The target is a Flavobacteriales protein containing a co-chaperone DjlA N-terminal domain, and the sequence used may be just one domain of it. Its binding site is mostly helical, with a few loop residues, and mixes hydrophobic, polar and charged side chains.

Target sequence: MKNNLTLIDKLNHIKNLFILGKSDGNLNEKEIQVISDVAKHHQLSAKDVSYILNENTKFEFSLPSSFSDRLALLYDTVLLMVVDLKIHQNEKIICIDLAKKFEFNPQIIDELTEDILSYILEGKECDEVMEYLVKYAHPKSKLN

Starting minibinder, 66 residues: NREGKRKEFIERQLRKRDQYERARKALHAAHGIPDDAPVPESHYEELNKLIIALILDDDEEEKRRQ

This is the structural model for those sequences.
Amino acid sequence: MKNNLTLIDKLNHIKNLFILGKSDGNLNEKEIQVISDVAKHHQLSAKDVSYILNENTKFEFSLPSSFSDRLALLYDTVLLMVVDLKIHQNEKIICIDLAKKFEFNPQIIDELTEDILSYILEGKECDEVMEYLVKYAHPKSKLN
Amino acid sequence: NREGKRKEFIERQLRKRDQYERARKALHAAHGIPDDAPVPESHYEELNKLIIALILDDDEEEKRRQ
């Protein structure tokens, strides 16, 4: 049962990216390529991806519960928004709003979003940066 | 070099065009739309899903040949 959750989590990730990417009605060629590259990276089959994208009664955004999955979703969604260049002037504001929507701790959002935007500009992939970004899983509340 | 990077760019654009046309043709056939008609706006979401599926199928086929 838990091993099946990993595949389901990956497919839900693709579904979430598609929903968020088409929030203005249409995905463009660059956004389609980002989503496809993420699916290839997770070694997802065309059959499974087609199924999850065509399930009408369950075609709604579902925020993953784990910190790592929410972080991966944030990273890939910001990449998706930036690749379009439609919102390049407001990238930080958009990234902050997404982090709030994905229920990240407000105390870390500014630093988290700055790191994500910097890594995206460097051309780094999500898996490449996850080891660095998981430091935000624990709040910086200790001030001794 | 410039020749290698230009060749890669051209091949990538041709692949994208081929994938789009295969998805569009499947969409038109499924809905009885003439081949030379534009894609109706109401079908853009379905087209994009078909393109993603075709990209993944092509990638899987490429990996199996290696």
């Amino acid at each position: 049962m838990k091993n099946n959750l990993t595949l389901i989590d990956k497919l839900n990730h693709i579904k979430n990216l598609f929903i968020l990417g088409k929030s203005d009605g249409n995905l463009n060629e660059k956004e389609i390529q980002v989503i496809s590259d993420v699916a290839k990276h997770h070694q997802l089959s065309a059959k499974d991806v087609s199924y999850i994208l065509n399930e009408n009664t369950k075609f709604e955004f579902s925020l993953p519960s784990s910190f790592s999955d929410r972080l991966a979703l944030l990273y890939d969604t910001v990449l998706l928004m930036v690749v379009d260049l439609k919102i390049h002037q407001n990238e930080k504001i958009i990234c902050i709003d997404l982090a709030k929507k994905f229920e990240f701790n407000p105390q870390i959002i500014d630093e988290l979003t700055e790191d994500i935007l910097s890594y995206i500009l460097e051309g780094k992939e999500c898996d490449e940066v996850m080891e660095y970004l998981v430091k935000y899983a624990h709040p910086k509340s200790k001030l001794n | 070099n410039r020749e290698g990077k230009r060749k890669e760019f051209i091949e990538r654009q041709l692949r994208k065009r081929d994938q789009y046309e295969r998805a569009r043709k499947a969409l038109h056939a499924a809905h009885g739309i003439p081949d030379d008609a534009p894609v109706p706006e109401s079908h853009y979401e379905e087209l994009n899903k078909l393109i993603i599926a075709l990209i993944l199928d092509d990638d899987e086929e490429e990996k199996r040949r290696q």

At the start, the binder's second helix made most of the contacts. It ran from target Phe18, Lys22 and Asn26, past target Ile32 and Ser36, to target Lys40 and Ala46. From the first helix, binder Lys16 formed a salt bridge with target Glu29.

All structures and mutation effects here were inferred from computer predictions, and none was measured. Each mutant was made from and compared with the template, meaning the best design up to that point, and its mutations were carried forward only if it ranked higher. Mutation names always refer to the binder.

## Mutant 1

The double mutant p.Asn48Trp/p.Lys49Gln was predicted to bind worse than the starting template. Binder Asn48 had rested against target Phe18 and Ile32, while binder Lys49 lay on target Phe18 and Leu53 and hydrogen-bonded to the latter's backbone. The mutant could not be placed reliably. Crowding by the large indole was plausible, but neither mutation was tested alone.

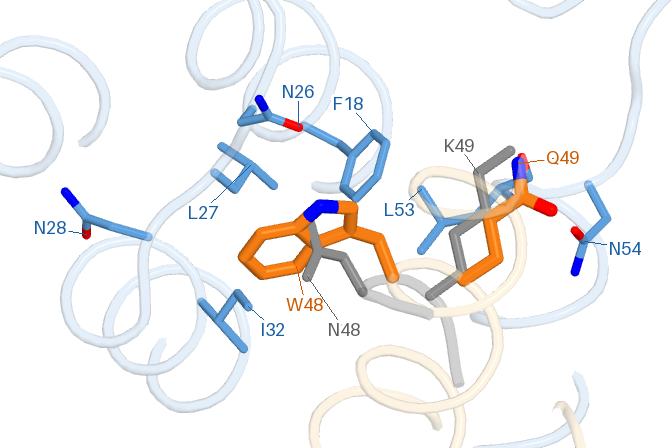
Mutant p.Asn48Trp/p.Lys49Gln overlaid on the template's pose, with old side chains gray, new ones orange and target residues, including Phe18, Ile32 and Leu53, blue. Dashes in these pictures mark polar contacts in a single prediction; the text counts only contacts that most of the models share.

## Mutant 2

Carrying p.Ile52Val, the binder was expected to bind less well than the template. Binder Ile52 had packed against target Phe18, and with valine no dependable binding mode emerged. Valine is only one carbon smaller, which suggested that hydrophobic reach mattered here.

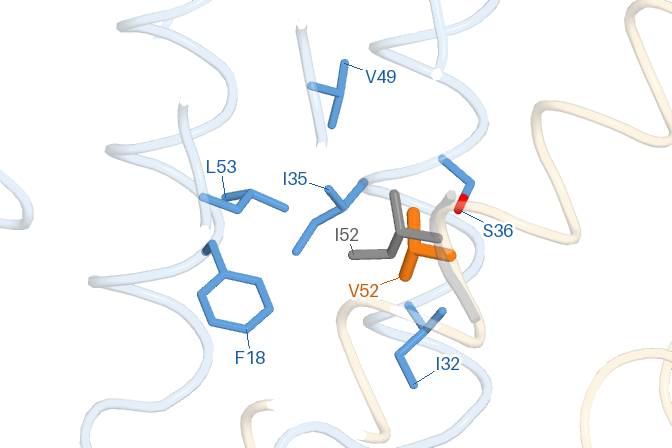
Mutation p.Ile52Val on the template's pose, with target Phe18, Ile32 and Ile35.

## Mutant 3

For p.Lys49Arg/p.Ile52Val, predicted affinity was lower than the template's. Both original residues had touched target Phe18, and the new complex was too uncertain to read. Arginine kept the positive charge but did not rescue the valine, and its own effect could not be separated out.

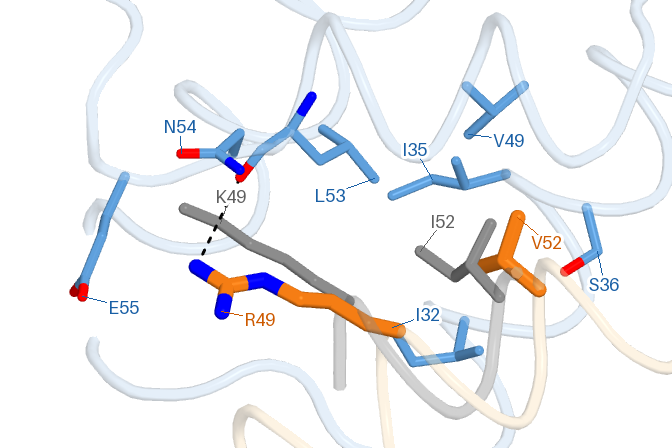
Mutations p.Lys49Arg/p.Ile52Val with target Ile32, Ile35, Leu53 and Asn54.

## Mutant 4

With p.Ile51Val/p.Ile52Arg, modelled binding deteriorated relative to the template. Binder Ile51 had leaned on target Ile32, and binder Ile52 on target Phe18. No convincing arrangement was found, perhaps because one hydrophobic side chain was shortened while the other gave way to a charge, which is costly to bury.

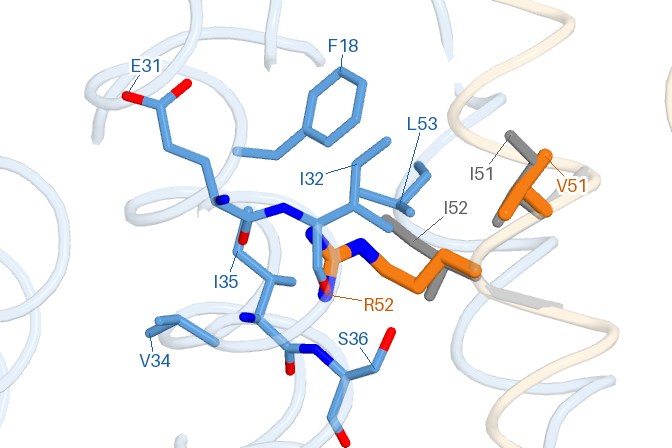
Mutations p.Ile51Val/p.Ile52Arg on the template's pose, with target Phe18, Ile32 and Ile35.

## Mutant 5

According to the prediction, p.Asn48Trp/p.Ile55His probably lowered affinity. Binder Asn48 had contacted target Phe18 and Ile32, and binder Ile55 had sat on target Ser36, but the replacements' contacts could not be assigned. Tryptophan at 48 had again appeared in a poorer mutant, though never by itself.

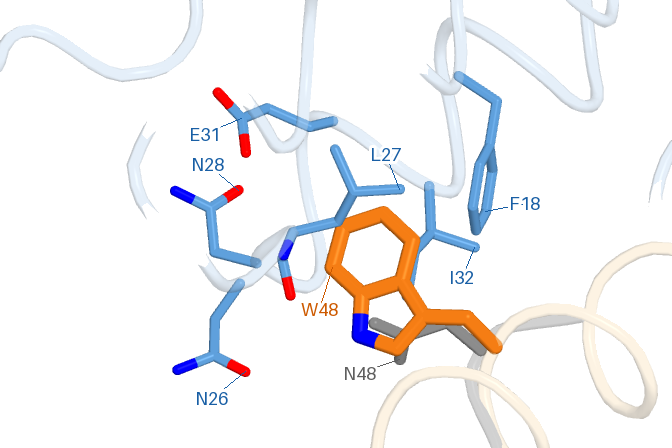
Mutation p.Asn48Trp on the template's pose, with target Phe18, Asn26 and Ile32.

## Mutant 6

The p.Ala53Leu mutant was predicted to bind better than the template. Binder Ala53 had only grazed target Ala46 and Ser50, whereas leucine packed against both and reached target Val49. The longer nonpolar side chain apparently filled space that a methyl group had left open. This became the new template.

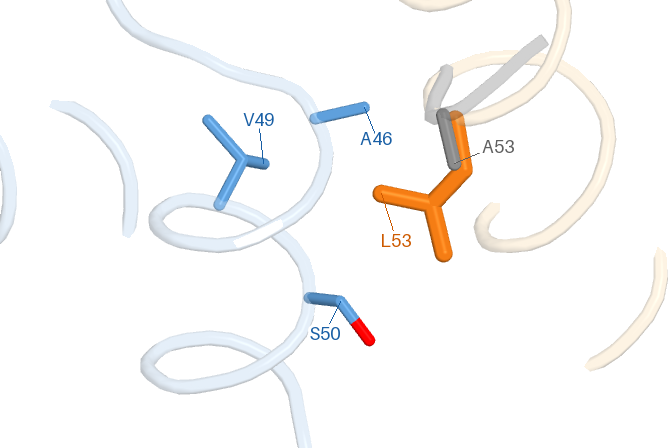
Mutation p.Ala53Leu with target Ala46, Val49 and Ser50.

## Mutant 7

Carrying p.Leu56Ala, the binder was predicted to bind far worse than the template. Binder Leu56 had nestled among target Ala39, Ala46 and Val49, and trimming it left no reliable complex. Such a large effect from a single truncation suggested that this leucine was a hydrophobic anchor.

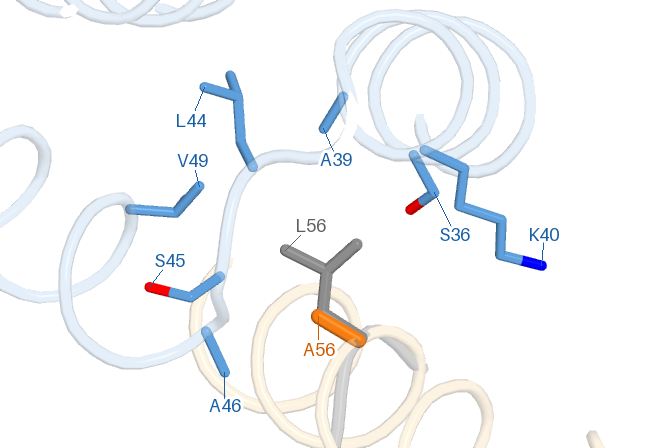
Mutation p.Leu56Ala on the template's pose, with target Ala39, Ala46 and Val49.

## Mutant 8

Variant p.Glu45Asp/p.Asp57Ala had higher computed affinity than the template. The shorter binder Asp45 kept the salt bridge to target Lys22 but gave up glutamate's contact with target Phe18. Binder position 57 hardly touched target Ala46 before or after, while binder Ile52 gained packing against target Ile35. Alanine suits a helix better than aspartate, which may have helped, but the credit could not be divided. Both mutations joined the template.

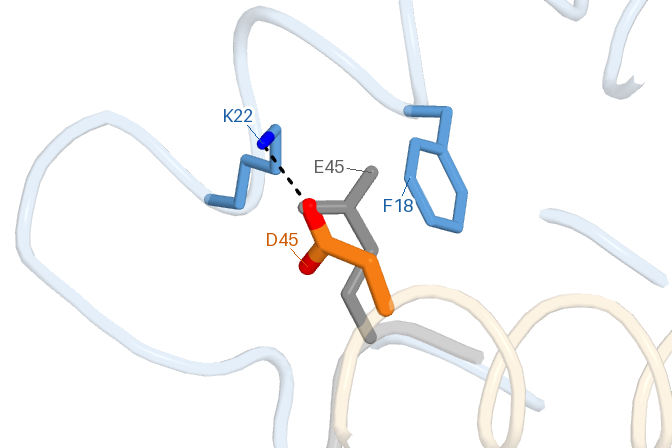
Mutation p.Glu45Asp with target Phe18 and Lys22.

## Mutant 9

With p.Ile55Leu, predicted binding deteriorated sharply from the template's. Leucine touched target Ser36 as isoleucine had, but the whole binder shifted. Binder Lys16 lost its salt bridge to target Glu29, and binder Asn48 lost its packing on target Phe18 and its hydrogen bond to target Asn26.

Binder Arg2 and Arg6 now paired with target Glu114 and Glu91, and binder Phe9 met target Val82, evidently without making up the loss. Since leucine and isoleucine are isomers, side-chain shape seemed to matter at this position.

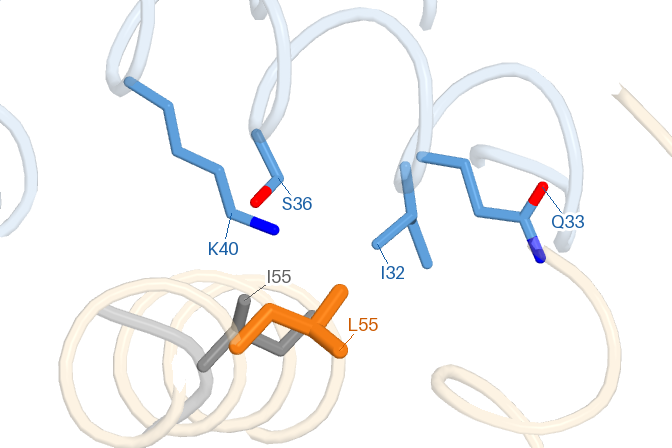
Mutation p.Ile55Leu with target Ile32, Ser36 and Lys40.

## Mutant 10

By the model's estimate, p.Ile55Tyr probably reduced affinity. Tyrosine kept the contact with target Ser36, added packing on target Lys40 and hydrogen-bonded to target Asp37. Binder Lys16, Ile52 and Leu56 also gained packing, although binder Asn48 lost its hydrogen bond to target Asn26. These changes, mostly gains, did not readily explain the result.

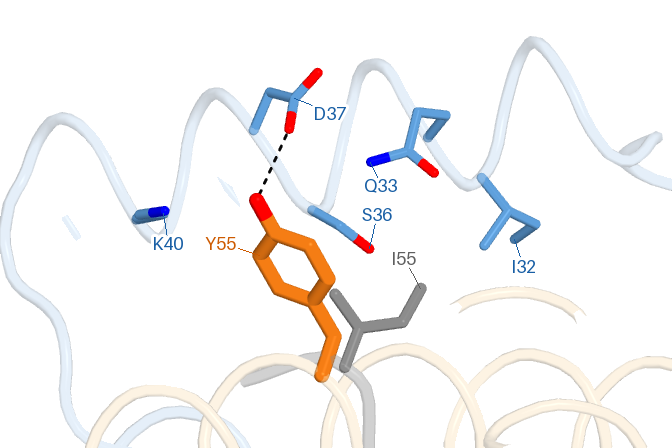
Mutation p.Ile55Tyr with target Ser36, Asp37 and Lys40.

## Mutant 11

Against the template, p.Lys16Phe came out far better in the prediction. The lysine's salt bridge to target Glu29 was replaced by a ring lying against target Glu29 and Ile32. One helical turn away, binder Arg12 gained a hydrogen bond to target Gln33 and a salt bridge to target Asp37, while binder Ile52 lost touch with target Ile35.

An exposed salt bridge competes with water and often contributes little. Covering nonpolar surface, together with the new arginine contacts, was plausibly worth more. The mutation was carried forward.

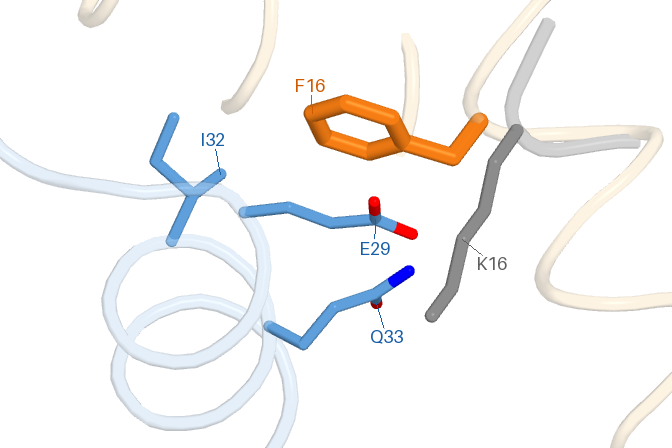
Mutation p.Lys16Phe with target Glu29, Ile32 and Gln33.

## Mutant 12

Carrying p.Asp45Asn/p.Leu56Tyr, the binder was expected to bind much more weakly than the template. No trustworthy placement was obtained. Asparagine lacked the charge that had paired with target Lys22, and tyrosine may have been too bulky for the leucine's place among target Ala39, Lys40, Ala46 and Val49. Either or both could have been responsible.

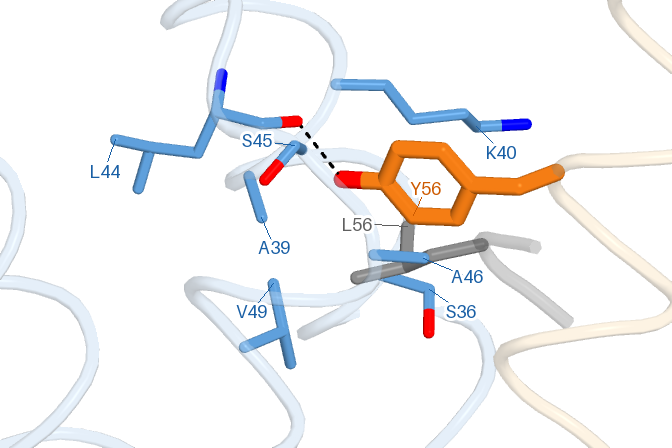
Mutation p.Leu56Tyr with target Ala39, Lys40, Ala46 and Val49.

## Mutant 13

For p.Phe16Met, computed affinity was far below the template's. Methionine still touched target Glu29 but lay against target Gln33 instead of Ile32, and binder Arg12 lost its hydrogen bond to that glutamine. Hydrophobicity alone seemed insufficient, with a flexible chain a poor substitute for a flat, rigid ring.

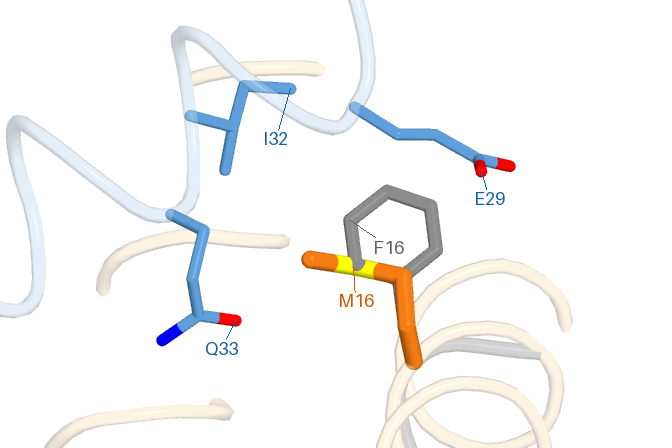
Mutation p.Phe16Met with target Glu29, Ile32 and Gln33.

## Mutant 14

With p.Phe16Tyr/p.Ile52Asn, modelled binding fell far short of the template's. The original side chains had covered target Glu29, Ile32 and Phe18, and the mutant's position was left uncertain. A polar amide at 52 was a reasonable suspect, given that even valine had fared worse there, but the tyrosine's hydroxyl could also have contributed.

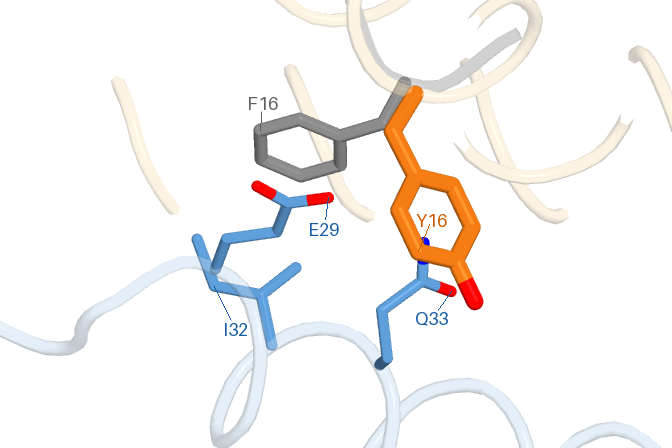
Mutation p.Phe16Tyr on the template's pose, with target Glu29, Ile32 and Gln33.

## Mutant 15

Per the prediction, p.Phe16Pro/p.Ala57Arg probably caused a large drop in affinity. Proline lost the ring's contact with target Ile32 and only brushed target Glu29, while arginine, like alanine, scarcely reached target Ala46. The binder moved, its Arg12 parting from target Gln33 and Asp37 and its Asn48 from target Leu27. Proline may have distorted the first helix, though it was not tested separately.

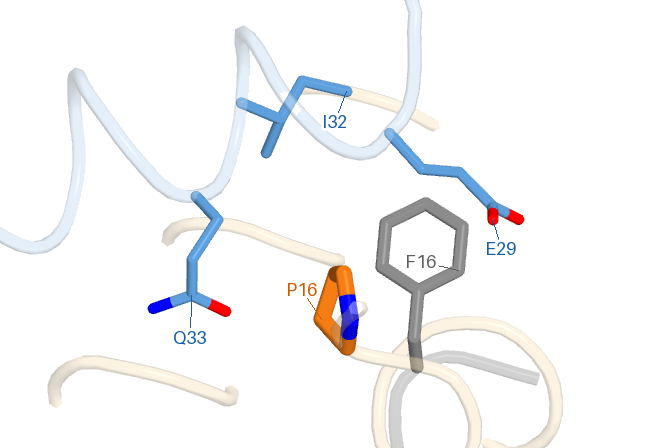
Mutation p.Phe16Pro with target Glu29, Ile32 and Gln33.

## Mutant 16

The p.Phe16Arg/p.Leu53Trp mutant was predicted to be far worse than the template. Binder Arg16 traded the ring's packing for a hydrogen bond to target Gln33 and put positive charge near target Lys40, while binder Arg12 lost its links to target Gln33 and Asp37. Binder Trp53 retained target Ala46 and Ser50 but missed Val49. Repulsion and poorer fit may both have counted.

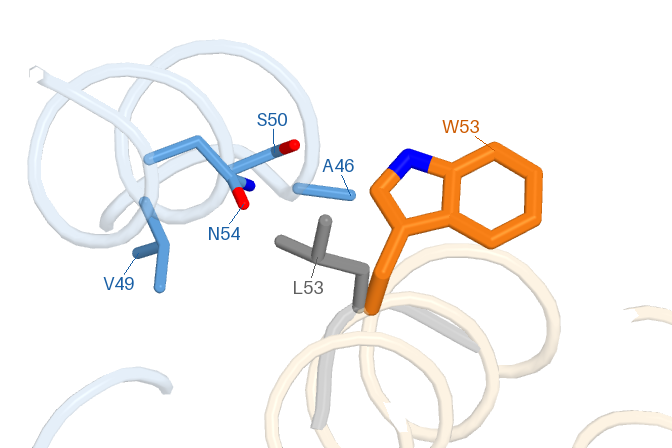
Mutation p.Leu53Trp with target Ala46, Val49, Ser50 and Asn54.

## Mutant 17

Carrying p.Gln13Phe/p.Asp45Glu, the binder was predicted to bind worse than the template. Binder position 13 made only glancing contact with target Glu29 either way. Binder Glu45 regained target Phe18 and still touched target Lys22, but without the salt bridge. This fitted a preference for aspartate, although that exchange was never made alone.

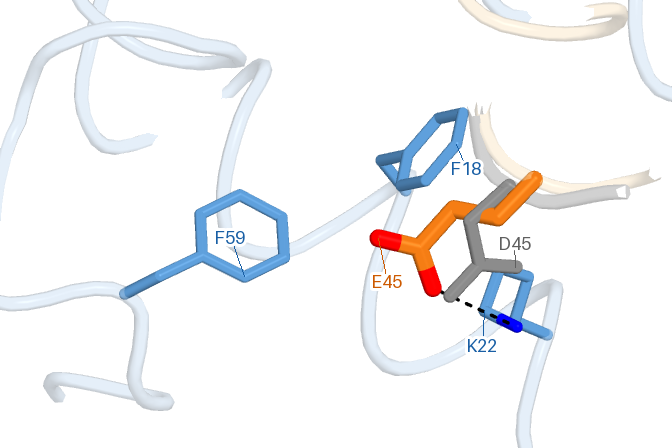
Mutation p.Asp45Glu with target Phe18, Lys22 and Phe59.

## What the predictions favored

The best design overall was mutant 11, which carried p.Lys16Phe/p.Glu45Asp/p.Ala53Leu/p.Asp57Ala. It was predicted to bind far better than the start, with a confidently modelled interface.

Final sequence: NREGKRKEFIERQLRFRDQYERARKALHAAHGIPDDAPVPESHYDELNKLIILLILADDEEEKRRQ

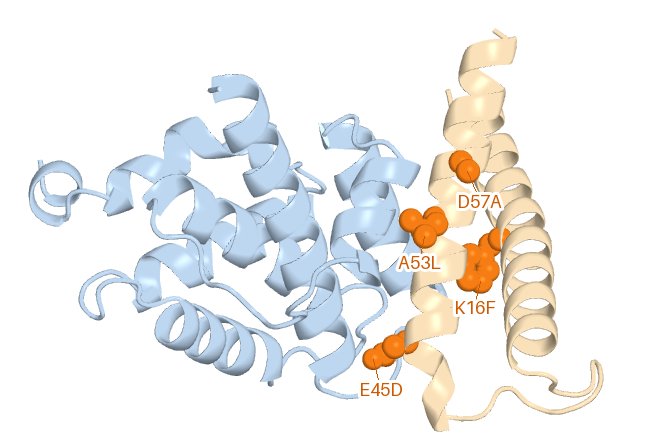
The whole final complex, with the target pale blue, the binder pale orange and the side chains of p.Lys16Phe/p.Glu45Asp/p.Ala53Leu/p.Asp57Ala as orange spheres.

On the binder's second helix, the predictions favored well-fitted aliphatic side chains: Ile52 against target Phe18, Ile55 on target Ser36, and Leu53 and Leu56 around target Ala46 and Val49. On the first helix, they favored phenylalanine at 16 over target Glu29 and Ile32, with binder Arg12 reaching target Gln33 and Asp37 despite the nearby positive charge of target Lys40.

Support was less direct for binder Asp45 opposite target Lys22, for binder Ala57, and for keeping binder Asn48, Lys49 and Ile51, since these positions changed only in double mutants.

The clearest things to avoid were shortening binder residue 52 or 56, putting leucine or tyrosine at 55, and exchanging the ring at 16 for methionine. Double mutants also cast doubt on polar residues at 52, bulky aromatics at 48, 53 and 56, and proline or arginine at 16.